Q: How does a binder grip a site where two aromatic side chains lie among acidic and polar groups and loop backbone? That is the problem posed by this DUF72 domain-containing protein.

Target: MESSALVLVGAVDWVHPAWRGQFYPEGLPDDWLLSYYNTQFEAVYLAAERWRDVSPATWAQWLADTQDGFHFILETAARAPYVPASGRVVVADAAWEAKHVSWLDAQPDLRALAARITQHAARAEPLFVFSRSGDLARLEQVKSLKEVLGY

Starting 93-residue minibinder: SYRPYVAALSGGWAGMSRRTRRIIEIFILLVLYQIRLTGTKDQAIRWAKRKAPGFSGDEREFAENLAKTLEEVSDEEAFKIAEELLKEIRKLN

A: It has to cover nonpolar surface while leaving buried polar groups with partners. The starting binder, our current lead, approaches mainly through helices 2 and 3. All structures and binding effects here are computed, with no experimental test.

Q: On binder helix 2, L30 rests against target W32, S35 and Y36, while Y33 meets target T39 and hydrogen-bonds to the N38 backbone. How does L30->S + Y33->K fare?

A: Predicted binding is greatly impaired, and no reliable pose emerges. Lost nonpolar coverage is a likely cause, though neither swap can be singled out.

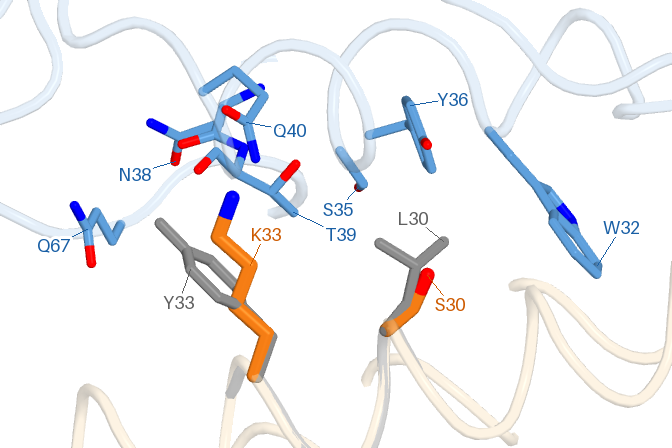
L30->S + Y33->K overlaid on the lead's pose, with old side chains gray, new ones orange, and target residues, including W32, Y36 and T39, blue. Throughout, dashed lines are the polar contacts of just the one model drawn; the text follows the consensus of the predictions, so the two can differ.

Q: Binder I26 contacts target P25, L28, W32 and Y36. R50, on helix 3, bonds to target A64's backbone and salt-bridges D65. What affinity change is expected from I26->W + R50->M?

A: A decrease, with placement uncertain. Tryptophan may crowd the site, and methionine cannot form the salt bridge.

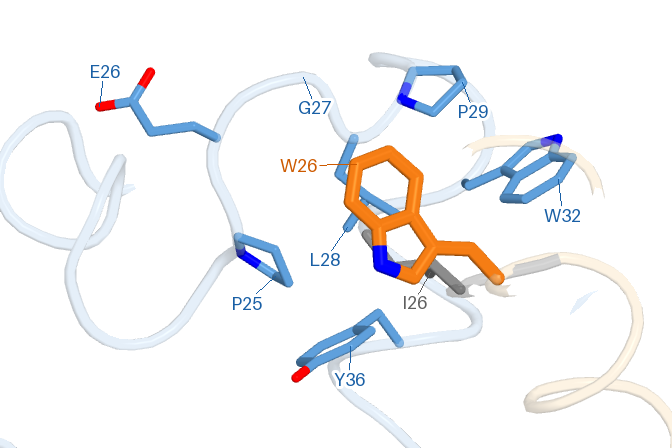
I26->W near target P25, L28, W32 and Y36.

Q: On helix 2, R19 grazes target G27, and I23 meets G27 and W32. Does R19->L + I23->M gain or lose affinity?

A: It loses predicted affinity. Without a dependable pose, the cause stays open.

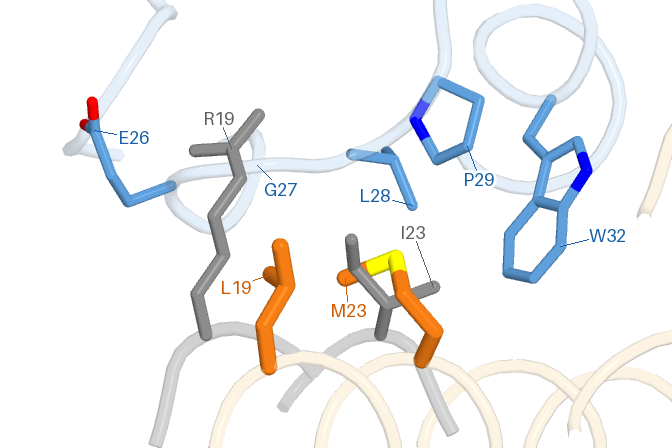
R19->L + I23->M near target G27 and W32.

Q: Along that helix, R22 lies against target P25, and L29 brushes target Y36. How would you characterise R22->M + L29->V?

A: Modelled binding is impaired, and the docking is unclear. Losing charge or reach might matter.

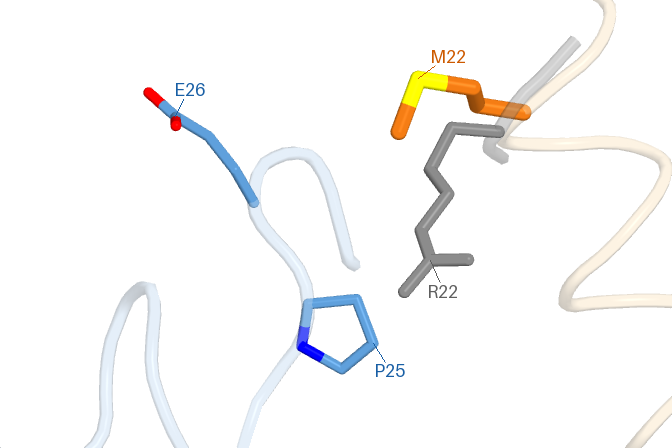
R22->M beside target P25 and E26.

Q: What is expected of R19->Y + R50->M, replacing the arginines near target G27 and at A64 and D65?

A: A decrease in computed affinity. The geometry is unresolved, but removing the salt bridge could contribute.

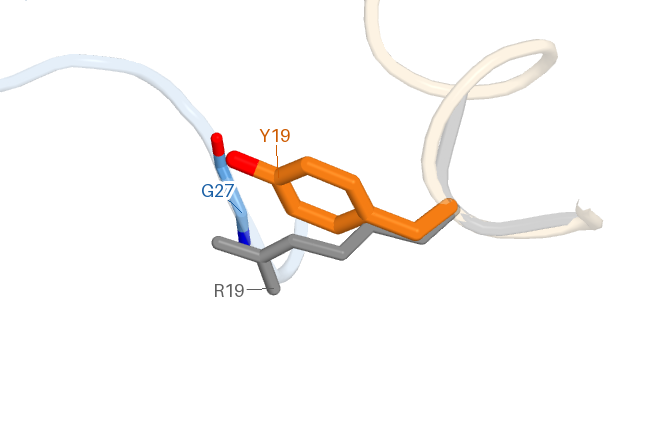
R19->Y overlaid on the lead's pose beside target G27.

Q: Does R19->H alone, at that glancing contact with target G27, gain or lose?

A: It is predicted to lose affinity and has no settled pose. So faint an original contact doesn't explain the loss.

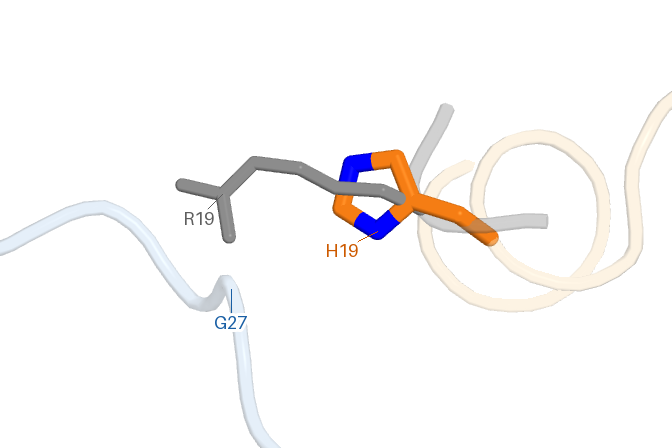
R19->H beside target G27.

Q: R50->K changes the partner of target A64 and D65. What is the outcome?

A: Impaired binding is predicted, with no trustworthy arrangement. Charge alone seems insufficient; arginine's reach and multiple hydrogen-bond donors may count.

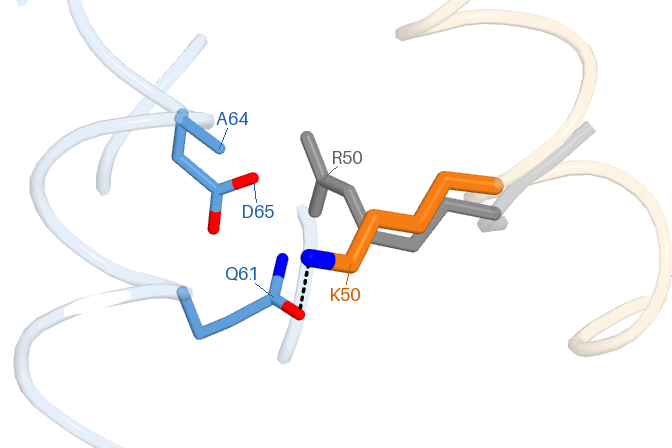
R50->K near target Q61, A64 and D65.

Q: Binder I23 meets target G27 and W32, while helix 3's W47 covers and hydrogen-bonds to target S35. What change comes with I23->H + W47->K?

A: A large decrease in expected affinity. New contacts can't be assigned, but both swaps put more polar groups where nonpolar surface probably helps.

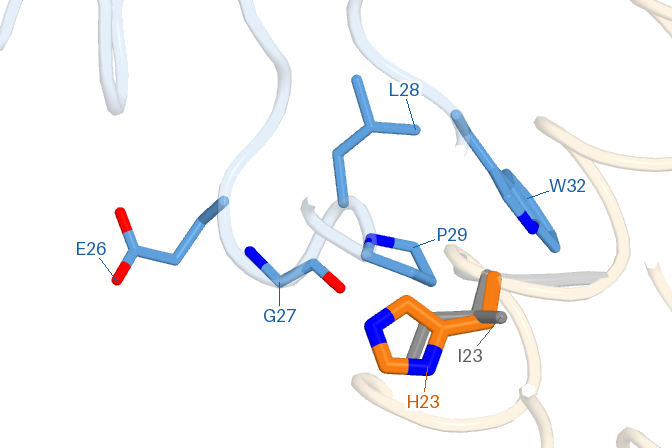
I23->H overlaid on the lead's pose near target G27 and W32.

Q: Helix 2's F27 leans on target W32. Is F27->V a gain or a loss?

A: A predicted loss, leaving the pose in doubt. Valine may be too short to reach the tryptophan ring.

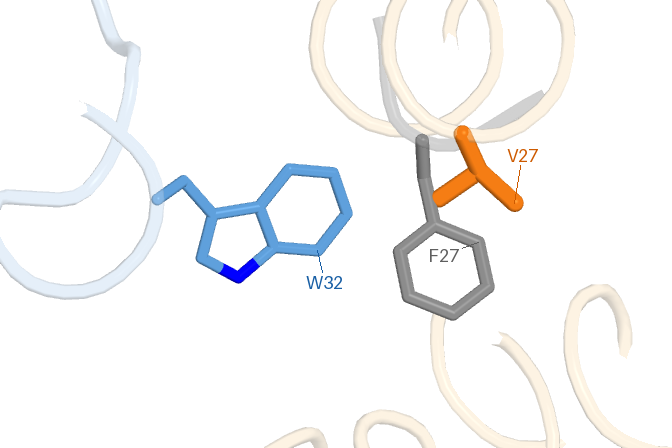
F27->V beside target W32.

Q: Helix 2's L37 touches target Q67. Helix 3's K51 bonds to target D31's backbone, lies against W32 and salt-bridges D65. How does L37->R + K51->R do?

A: Modelled binding is greatly impaired, with no clear docking. Either arginine might fit its surroundings poorly.

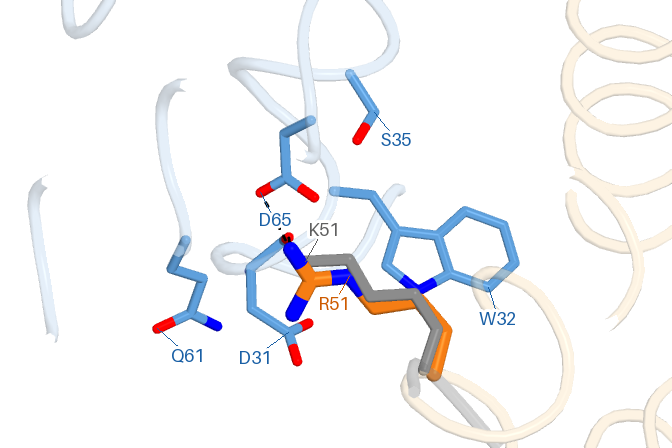
K51->R near target D31, W32 and D65.

Q: Binder L30 contacts target W32, S35 and Y36; Q34, a turn along, has no steady partner. What is expected from L30->I + Q34->M?

A: An increase in predicted affinity, making this candidate the current lead. I30 retains target S35 and Y36, while M34 meets target Q67 and bonds to it through its own backbone. Binder I23, L29 and Y33 gain contact with target L28, Y36 and Q67, respectively. Helix 2 may sit more snugly, through either swap or both.

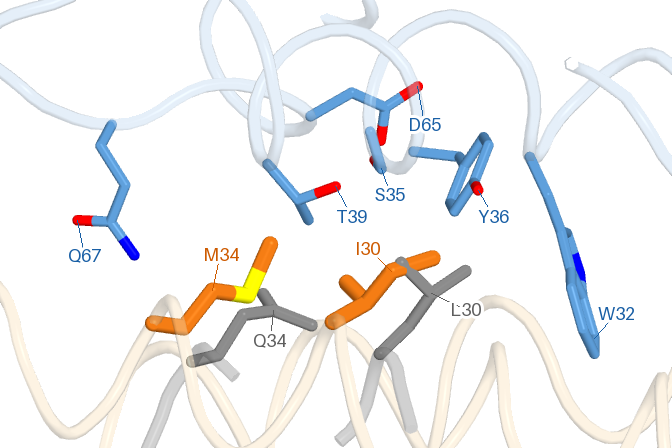
L30->I + Q34->M near target S35, Y36 and Q67.

Q: Helix 3's Q43 hydrogen-bonds to target Q67 and the T66 backbone. Does Q43->F gain or lose?

A: It gains greatly in modelled affinity and joins the current lead. F43 lies against both residues, suggesting that a flat ring covering this loop outweighs glutamine's hydrogen bonds, which water can replace. Binder R22 gains a bond to target E26's backbone, and I26 and I30 reach target G27 and W32, respectively, though some contacts with L28 and Y36 go.

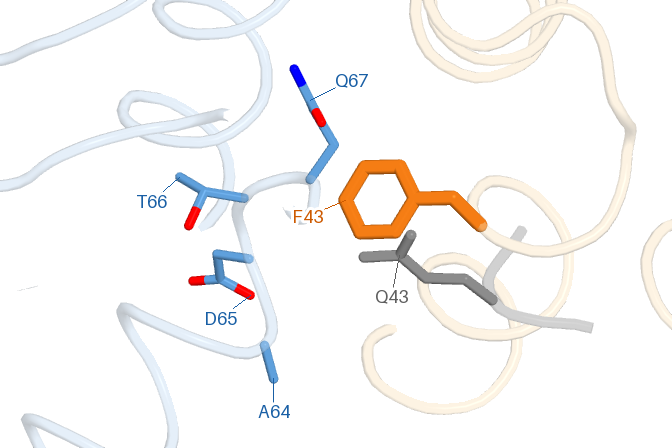
Q43->F beside target T66 and Q67.

Q: With binder R22 at target E26 and F43 over target T66 and Q67, how does R22->A + F43->N fare?

A: Predicted binding is greatly impaired. A22 has no steady partner, and N43 only skims target Q67. The pose shifts, taking binder I26 and I30 off target W32, perhaps because both ends of the interface loosen.

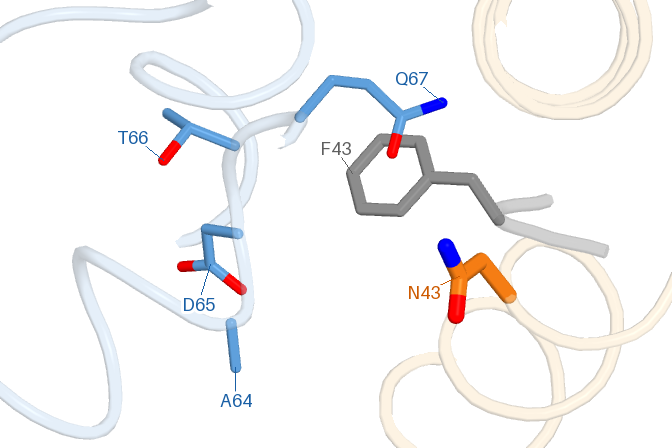
F43->N near target T66 and Q67.

Q: Binder I23 now touches target P29 and W32. What is expected from I23->L + F43->D, which also replaces the ring at target T66 and Q67?

A: A large computed decrease in affinity. L23 meets target G27 instead, and D43 scarcely reaches target Q67. Aspartate probably covers too little, and target D65 might repel it, but the leucine may contribute.

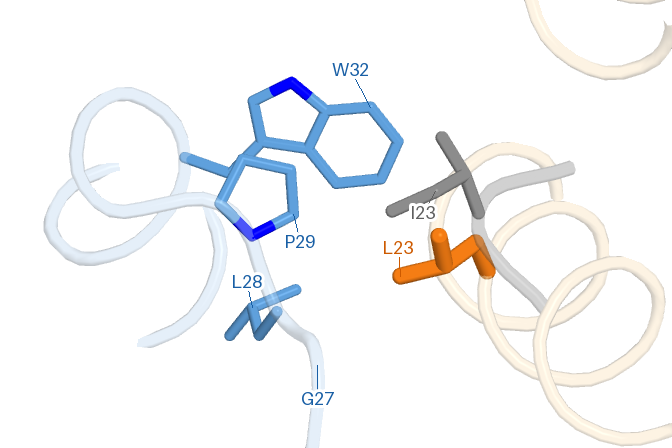
I23->L near target G27, P29 and W32.

Q: Does F43->N alone, against that same loop, gain or lose?

A: It loses heavily in predicted affinity. N43 just brushes target Q67, and binder R22 loses its bond to target E26. This isolates position 43, where a small polar group seems unable to substitute for the ring.

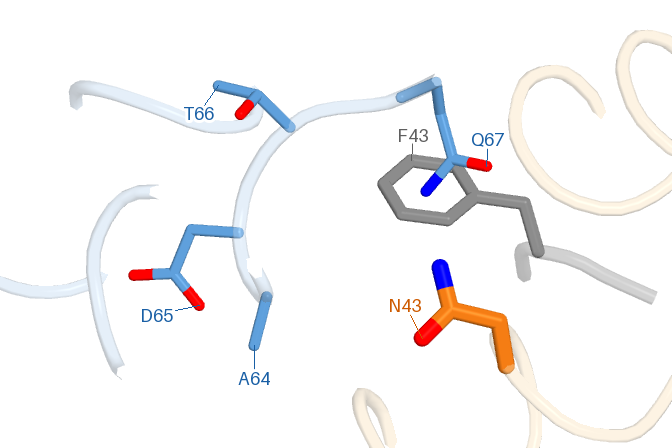
F43->N beside target D65, T66 and Q67.

Q: Binder I23 contacts target P29 and W32, and Y33 rests on target T39. Characterise I23->F + Y33->L.

A: Modelled binding improves, and both swaps enter the current lead. F23 meets target W32, while L33 spans target Y36 and T39. Better nonpolar fit from either may outweigh I26 leaving target P25 and K51 losing a salt bridge to target D31.

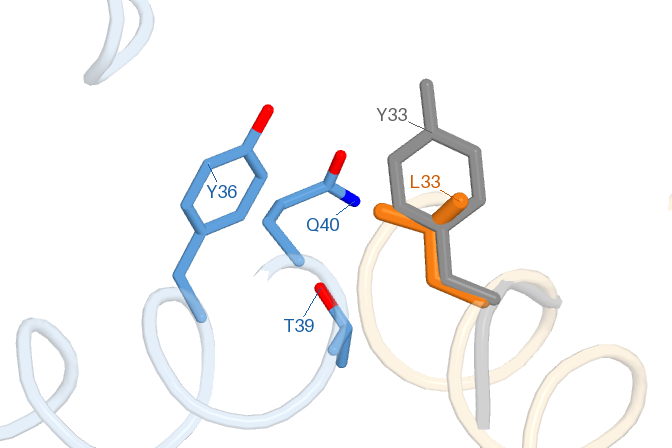
Y33->L near target Y36, T39 and Q40.

Q: Binder I26 touches target G27, L28 and W32. What affinity change is expected for I26->V?

A: None to speak of is predicted, so the lead stands. V26 keeps target L28 and W32, which apparently suffices.

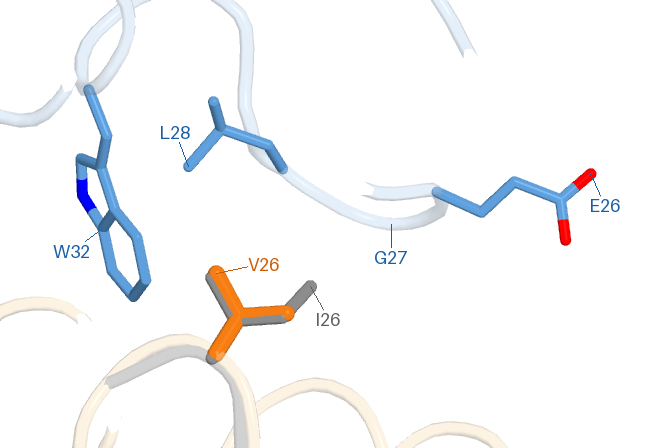
I26->V near target G27, L28 and W32.

Q: Binder I26 has those same partners, and F43 now covers target D65, T66 and Q67. Does I26->L + F43->H gain or lose?

A: Neither; computed affinity is about the same, and the lead stays. L26 meets target P25, G27 and L28, and H43 keeps target T66 and Q67. Histidine's ring may stand in for phenylalanine's, though K51's restored salt bridge to target D31 could also compensate.

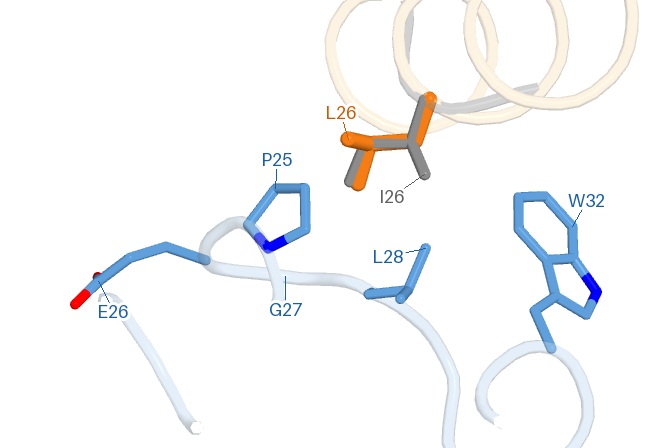
I26->L near target P25, G27 and L28.

Q: Which candidate ranks best overall?

A: The one carrying I23->F + L30->I + Y33->L + Q34->M + Q43->F. Its predicted binding is far better than the start's, and its interface is modelled with confidence.

Its sequence: SYRPYVAALSGGWAGMSRRTRRFIEIFILIVLLMIRLTGTKDFAIRWAKRKAPGFSGDEREFAENLAKTLEEVSDEEAFKIAEELLKEIRKLN

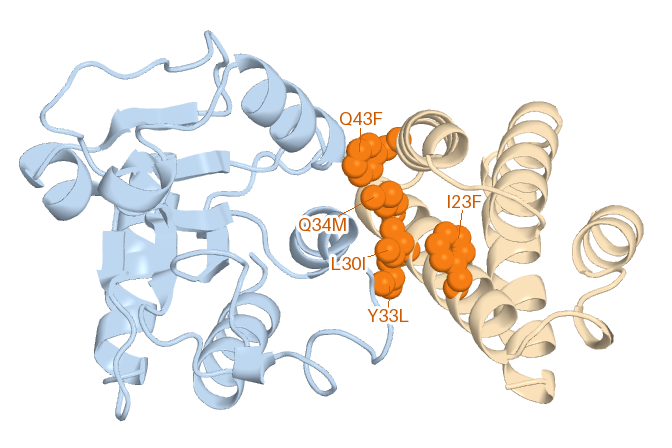
The final complex, with target pale blue, binder pale orange, and side chains that differ from the start as orange spheres.

Q: What does this target want from a binder?

A: The predictions favor nonpolar coverage of target W32 by binder F23, I26, F27, I30, W47 and loop residue F55, with some latitude among aliphatic side chains at 26. Binder L33, M34 and L37 extend that surface over target Y36, T39, S35 and Q67, though the gains at 23, 30, 33 and 34 come only from paired swaps.

They also favor a ring at binder 43 against target T66 and Q67. Around these, binder R50 and K51 pair with target D65, W47 bonds to target S35, and R22 to target E26's backbone.

They argue against small polar residues at 43, valine at 27, lysine at 50 and histidine at 19. Less certainly, since those swaps come in pairs, they disfavor polar or charged replacements at binder 23, 30, 33, 37 and 47.